The target is a type II toxin-antitoxin system VapC family toxin from Microbacteriaceae.

Target sequence: MSGVVIDNSAAVLLSAQATFPLDGAPHYAPELIDIEYASALRKLVMRGTLEASEASQYIEDWSANSLIRCNHTMLLTRIWALRNNITPYDATYVALAEALEVPLVTADRRLAHGAAAYCDVITVGDDGAESL

Starting nanobody, numbered sequentially along the chain: QVQLQESGGGLVQAGGSLRLSCAASGRPISYLTVGWFRQAPGKEREFVAAVRALVGSTYYADSVKGRFTISRDNAKNTVFLQMNSLKPEDTAVYYCAGVQSLNPLTRPSQAKYWGKGTQVTVSS

In silico complex, binder last:
Amino acid sequence: MSGVVIDNSAAVLLSAQATFPLDGAPHYAPELIDIEYASALRKLVMRGTLEASEASQYIEDWSANSLIRCNHTMLLTRIWALRNNITPYDATYVALAEALEVPLVTADRRLAHGAAAYCDVITVGDDGAESL
Amino acid sequence: QVQLQESGGGLVQAGGSLRLSCAASGRPISYLTVGWFRQAPGKEREFVAAVRALVGSTYYADSVKGRFTISRDNAKNTVFLQMNSLKPEDTAVYYCAGVQSLNPLTRPSQAKYWGKGTQVTVSS
């Protein structure tokens, strides 16, 4: 299988840099990413770091993207098996990357560390703090 | 585990050309940002050129722009450095380096995987 799984942290970062999608290869994510993406933008608007009109534009662009959404039901057994090591919110991304045999792209260093035992991880980040 | 192995170094006259290869094993080379660093005697290891993971964008040190070209062949799992118009000051051990990250690779401390190096000697 070619392509990557992208989590919300990478999605938000790459959108802000106008570099999403990364290339012509397929980008996958659990459907949960749509809610996480909207939640992240809402927080940025509430904190005053993003204008509401800009956030609306990001939502419009996001809703029209070519990201392949995968439902969670077929992953639930694996998500549950990972419960002692990774939260279900993060495990849905890890389980998907594992099932598709593609790397997980993330800007979240805690997730990158926790996921490394299960799938290949490619990190991204401008000035990330300590790497795991 | 990723392993990187360089080849293609040697002795060449000034103005000549060489092509270095960096073959990766253990993971697809497209998962890595891969670059070349070089070290001349008595000097610190310096950035030469790199190709970004996934998208494959390339970037170069100012001293080699226009003369060197980096490329990636995913089918061969190999990165190449074509070095043209070589000068005596290009004489160094050339190291292939890699990291599983989309961030630019421009400093040795950013690399996770290193090859053993290949000598390039440019005679006047």

All structures and binding effects described here are computed, and only experiments could confirm them.

The first step makes the substitutions Y31->H/L102->P in the binder. Y31, in CDR1, rests against target P103, D120 and I122. L102, in CDR3, contacts target L22, I122 and V124, and its backbone hydrogen-bonds to that of target T123. The pair is predicted to impair binding severely, so the starting nanobody remains the working design. The variant cannot be placed reliably on the target. Proline has no amide hydrogen and may disrupt the backbone pairing, while histidine offers less surface than tyrosine, but their effects cannot be separated.

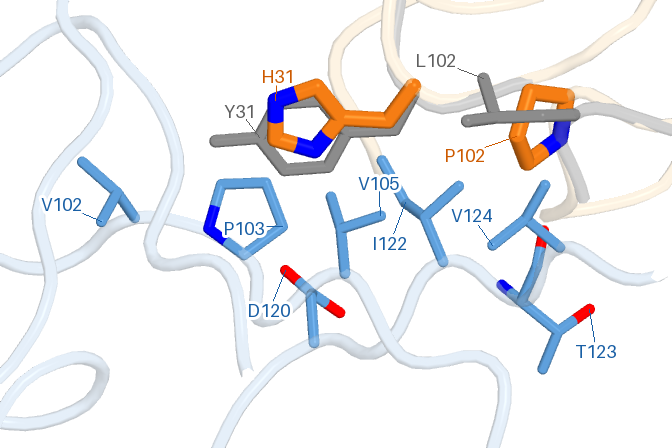
Y31->H/L102->P is laid onto the earlier design's pose, with old side chains in gray, new ones in orange and target residues, including P103, D120, I122 and T123, in blue. Only one of the repeated predictions is pictured each time, with dashes for its possible hydrogen bonds; only those that persist from model to model count as bonds in the text.

Next comes L54->I/L102->Y. Binder L54, in CDR2, touches target V4 and I122, adjoining the nonpolar patch that binder L102 covers. This is expected to hurt badly, and no dependable bound structure emerges. Tyrosine may be too bulky for the patch, or the branching of isoleucine may fit poorly at position 54.

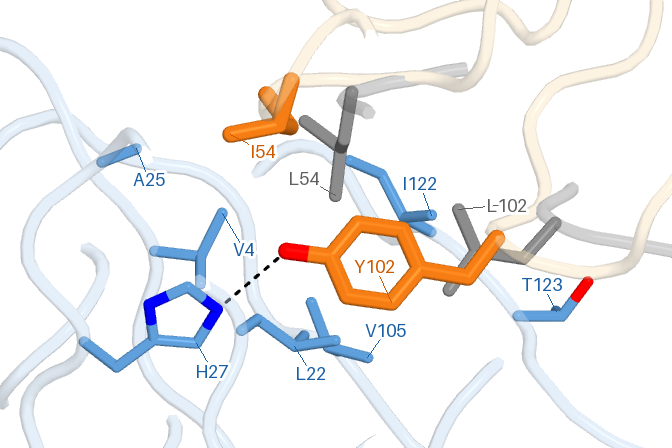
L54->I/L102->Y is shown near target V4, L22, I122 and T123.

Step three, R27->Y, replaces a CDR1 arginine that lies against target D120 and forms a salt bridge with it. The substitution is predicted to impair binding and is dropped. Tyrosine still touches D120 but cannot pair with its charge, which probably explains part of the loss. Other binder residues adjust as well: Y31 leaves target D120 and gains a hydrogen bond to the backbone of target G3, L54 leaves target I122, and Q100 loses its bond to the backbone of target V121.

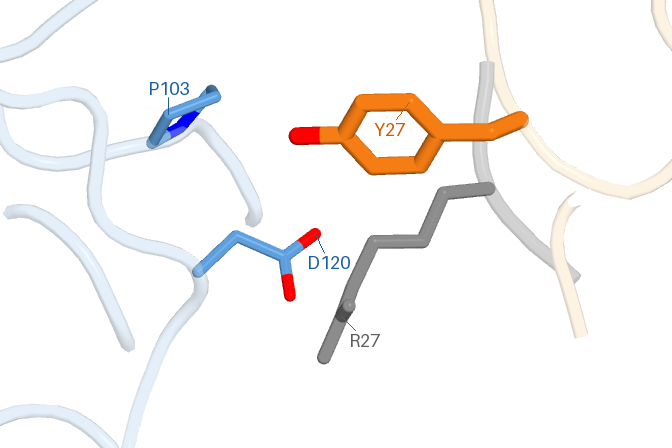
R27->Y is shown beside target P103 and D120.

In CDR3, S101->H changes a serine that hydrogen-bonds to the backbone and side chain of target T123. Histidine is expected to hurt a great deal. The resulting complex is too uncertain to interpret, although a rigid ring could be hard to accommodate beside this target strand.

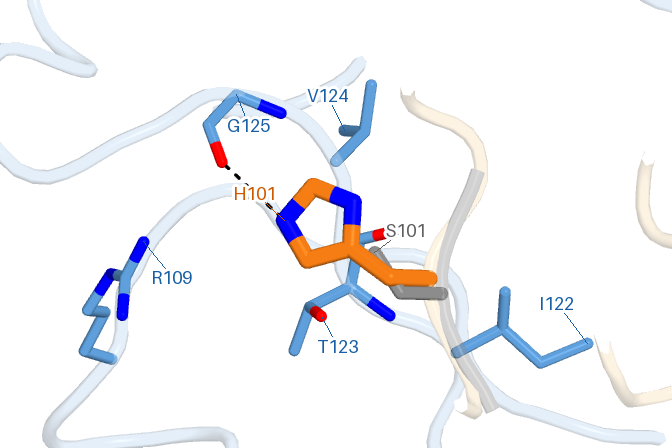
S101->H appears with target R109 and I122 through G125.

The fifth step combines R27->K/N103->D. Binder R27 supplies the salt bridge to target D120, and N103, in CDR3, hydrogen-bonds to the backbone of target G125. Together they are predicted to improve binding, and both enter the working design. K27 preserves the salt bridge. D103 lies against target V124 and G125 and bonds to the backbone of G125 and D126, while the backbone of binder Q100 gains a bond to target T123. A carboxylate accepts hydrogen bonds well from backbone amides, which may outweigh the nearby negative charge of target D126. Neither substitution is tested alone, so the gain belongs to the pair.

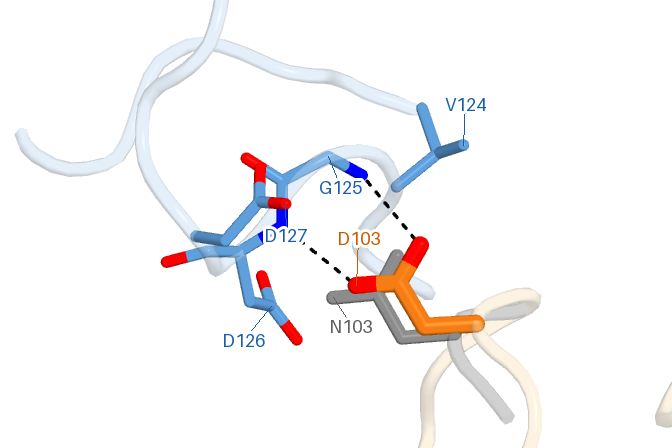
N103->D is shown along target V124, G125, D126 and D127.

L102->I exchanges the leucine over target L22, I122 and V124 for its isomer. The change is expected to help and is carried forward. Isoleucine touches the same residues and keeps the backbone pairing with target T123, so the contacts do not explain the gain. One possibility is that a beta-branched residue favors the extended backbone shape needed to lie alongside a strand.

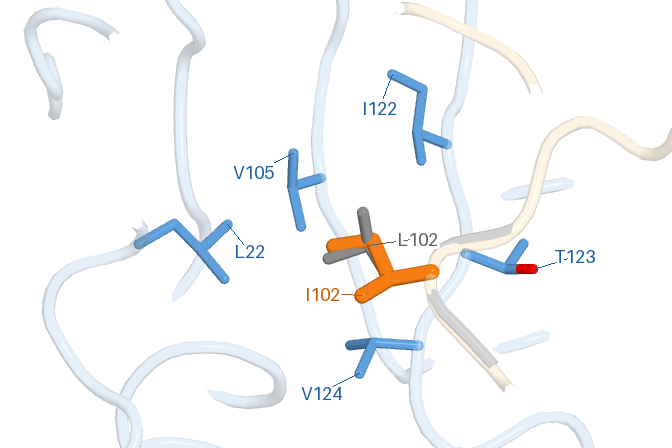
L102->I is drawn among target L22, I122, T123 and V124.

Step seven makes Y31->T, at the tyrosine spanning target P103, D120 and I122. Binding is predicted to be greatly impaired, and the nanobody has no convincing placement. Since this substitution stands alone, it shows that position 31 matters to the prediction. Threonine keeps a hydroxyl but is probably too short to cover the surface that the ring does.

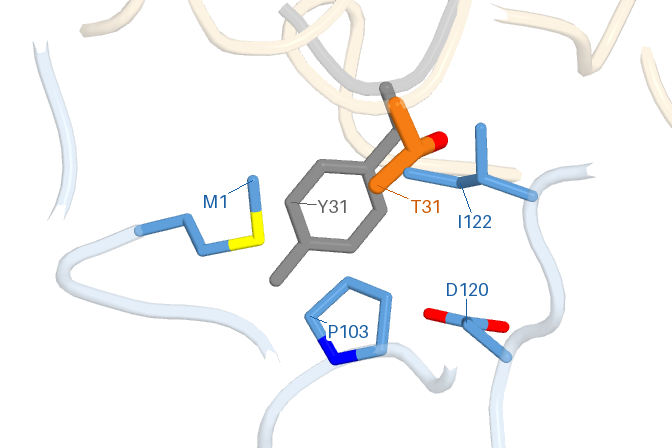
Y31->T is shown with target M1, P103, D120 and I122.

The following step is V55->T/D103->Y. Binder V55, in CDR2, only grazes target L22 and D23, whereas D103 contacts target V124 through D126 and bonds to the backbone of G125 and D126. The combination is expected to hurt substantially. T55 is as loosely engaged as the valine, and Y103 rests on target G125 and D126 without the hydrogen bonds or the V124 contact. These losses make position 103 the likelier cause, though the threonine may contribute.

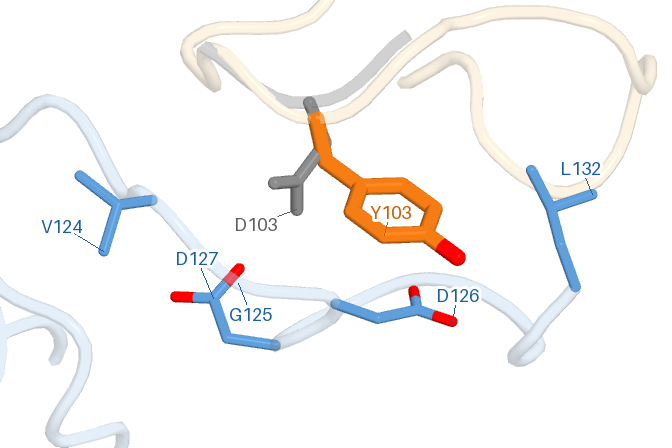
D103->Y appears beside target V124 through D127 and L132.

With I102->E, glutamate replaces the isoleucine that covers target L22, I122 and V124. This is predicted to impair binding sharply. E102 retains the backbone pairing with target T123 and the V124 contact, but leaves L22 and I122. Binder L54 now reaches target L22, and the backbone of binder Q100 loses a bond to target T123. Backbone pairing seems insufficient by itself, and a charged group is probably costly to bury against this nonpolar patch.

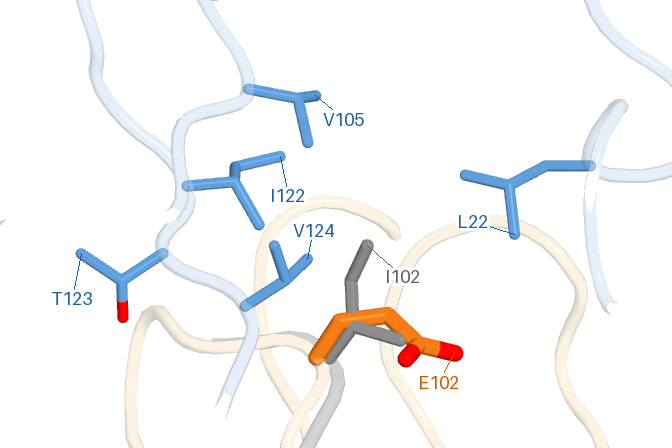
I102->E is shown with target L22, I122, T123 and V124.

Step ten, D103->G, removes the side chain of the aspartate that lies along target V124 through D126 and bonds to that loop's backbone. Glycine is expected to hurt markedly. It merely brushes target T123 and G125, and the hydrogen bonds disappear. The aspartate therefore appears to anchor this part of CDR3, although the flexibility of glycine could add to the cost.

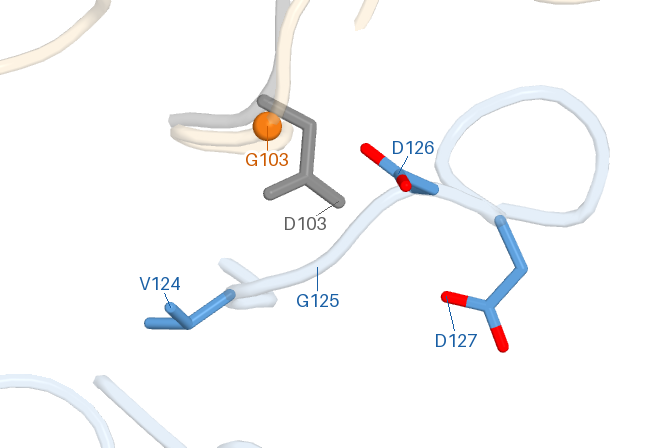
D103->G is drawn next to target V124 through D127.

S101->Q puts a longer polar side chain in place of the serine bonded to target T123. The prediction is that binding is impaired. Glutamine makes only glancing contact with target I122 and T123, and binder D103 loses its bond to the backbone of target D126. The amide apparently cannot reproduce the geometry of the hydroxyl and gains little in return.

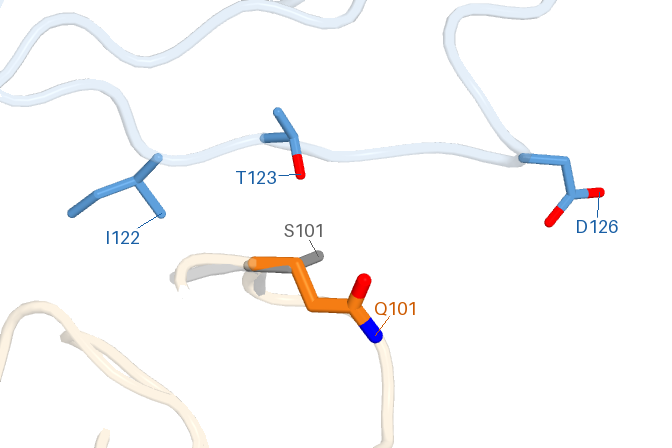
S101->Q is shown near target I122, T123 and D126.

S101->D tries a short, acidic residue at the same serine, again opposite target T123. It is expected to hurt, and serine stays. Aspartate touches T123 and bonds to its side chain, but no longer to its backbone. Unlike a hydroxyl, a carboxylate cannot donate a hydrogen bond, and its charge may also be unwelcome near the target's acidic loop.

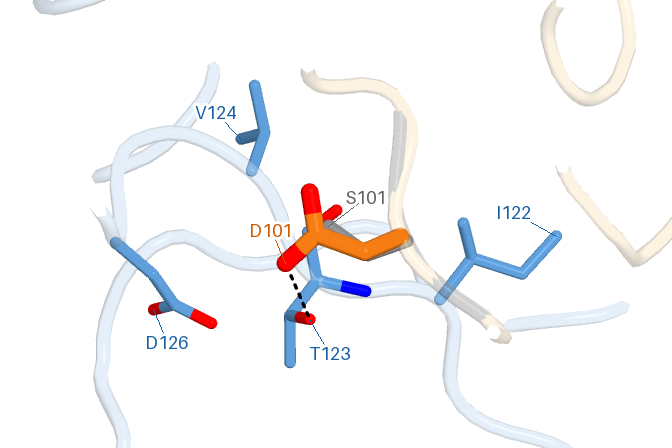
S101->D appears with target I122, T123, V124 and D126.

Step thirteen is Q100->M. This CDR3 glutamine hydrogen-bonds to the backbone of target V121, while its own backbone bonds to target T123. Methionine is predicted to improve binding and joins the working design. It gives up the V121 bond, settles against target D120 and preserves the backbone bonding to T123. A polar group must shed water to bond across an interface, so the lost bond may have been worth less than the new packing.

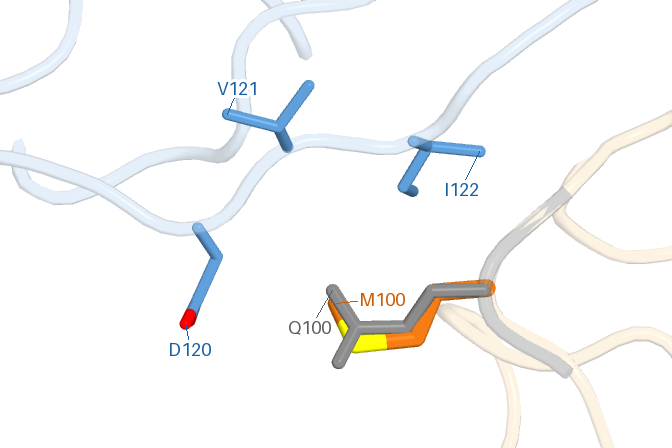
Q100->M is shown beside target D120, V121 and I122.

Y31->K/S101->Y then alters the tyrosine on target P103, D120 and I122 together with the serine, which in the working design now bonds to target D126 as well as T123. These substitutions are expected to hurt severely, and they yield no trustworthy complex. Losing the ring at position 31 could be enough, as the threonine variant suggests, but a ring at 101 may also interfere, as histidine seems to.

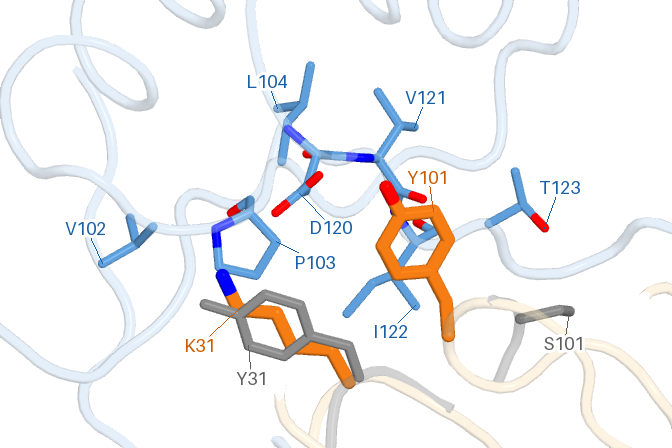
Y31->K/S101->Y is laid onto the earlier design's pose, near target P103, D120, I122 and T123.

S101->M replaces that serine, with its bonds to target T123 and D126, by a flexible, nonpolar residue. Predicted binding is essentially unchanged, and the working design keeps serine. Methionine only skims target I122 and T123, so the contacts do not account for its being tolerated. It may cost less to remove from water than glutamine or aspartate. In any case, neither small size nor hydrogen bonding appears strictly required here.

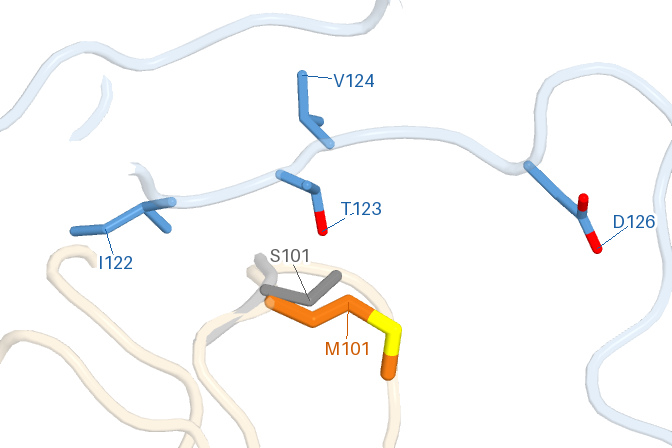
S101->M is drawn with target I122, T123, V124 and D126.

Back in CDR2, V55->L lengthens the valine that lightly touches target L22 and D23. Leucine is expected to help, and it is kept. It now packs against target L22, although binder S101 loses its bond to target D126. The extra reach probably lets it cover more of the nonpolar patch that binder I102 also uses.

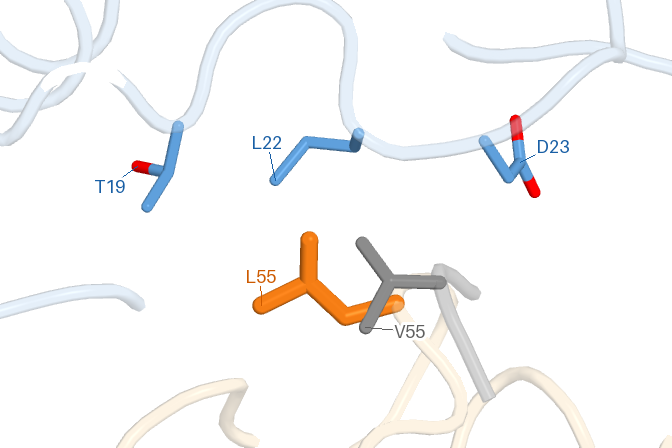
V55->L is shown near target T19, L22 and D23.

Step seventeen, S101->G, takes away the side chain of the serine bonded to target T123. This is predicted to impair binding heavily, and no reliable bound arrangement is found. Given the methionine result, loss of the hydroxyl is unlikely to be the whole reason. Glycine may loosen the backbone between binder M100 and I102, which both pair with target T123.

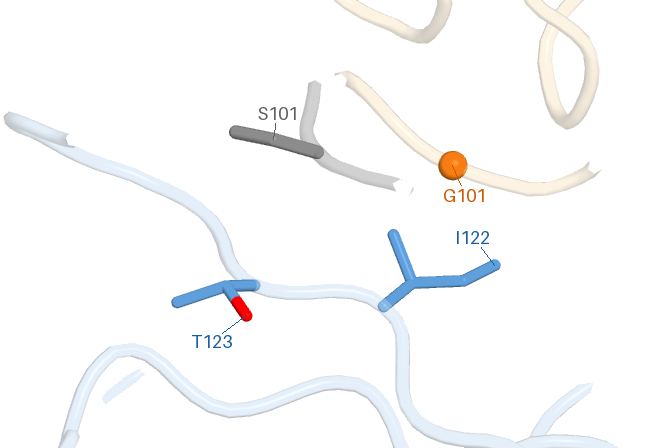
S101->G appears beside target I122 and T123.

The best design overall carries R27->K/V55->L/Q100->M/L102->I/N103->D. Its modelled interface is confident, and the substitutions together are predicted to improve binding greatly over the start.

Final sequence: QVQLQESGGGLVQAGGSLRLSCAASGKPISYLTVGWFRQAPGKEREFVAAVRALLGSTYYADSVKGRFTISRDNAKNTVFLQMNSLKPEDTAVYYCAGVMSIDPLTRPSQAKYWGKGTQVTVSS

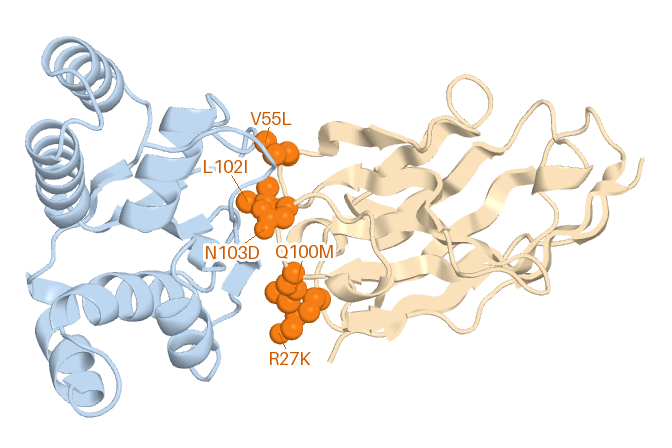
The whole final complex is shown with the target in pale blue, the binder in pale orange and the side chains that differ from the start as orange spheres.

For this target, the predictions favor a CDR3 that runs along the strand from target V121 to T123, with the backbone of binder positions 100 and 102 paired to T123. Methionine is preferred to glutamine at 100, and isoleucine suits 102, over target L22, I122 and V124. Serine at 101 bonds to target T123, though methionine does about as well, and aspartate at 103 engages the backbone of the target loop at G125. Around this core, the favored binder has a positive charge at 27 facing target D120, a tyrosine at 31 across target P103, D120 and I122, and leucines at 54 and 55 on the nonpolar surface around target V4 and L22.

The predictions argue against trading the charge at binder position 27 for tyrosine, shrinking the ring at 31 to threonine, placing an acid at 102, or using glycine at 101 or 103. Histidine, glutamine and aspartate are also disfavored at 101. Proline or tyrosine at 102 and tyrosine at 103 look unpromising too, although each is seen only alongside another substitution.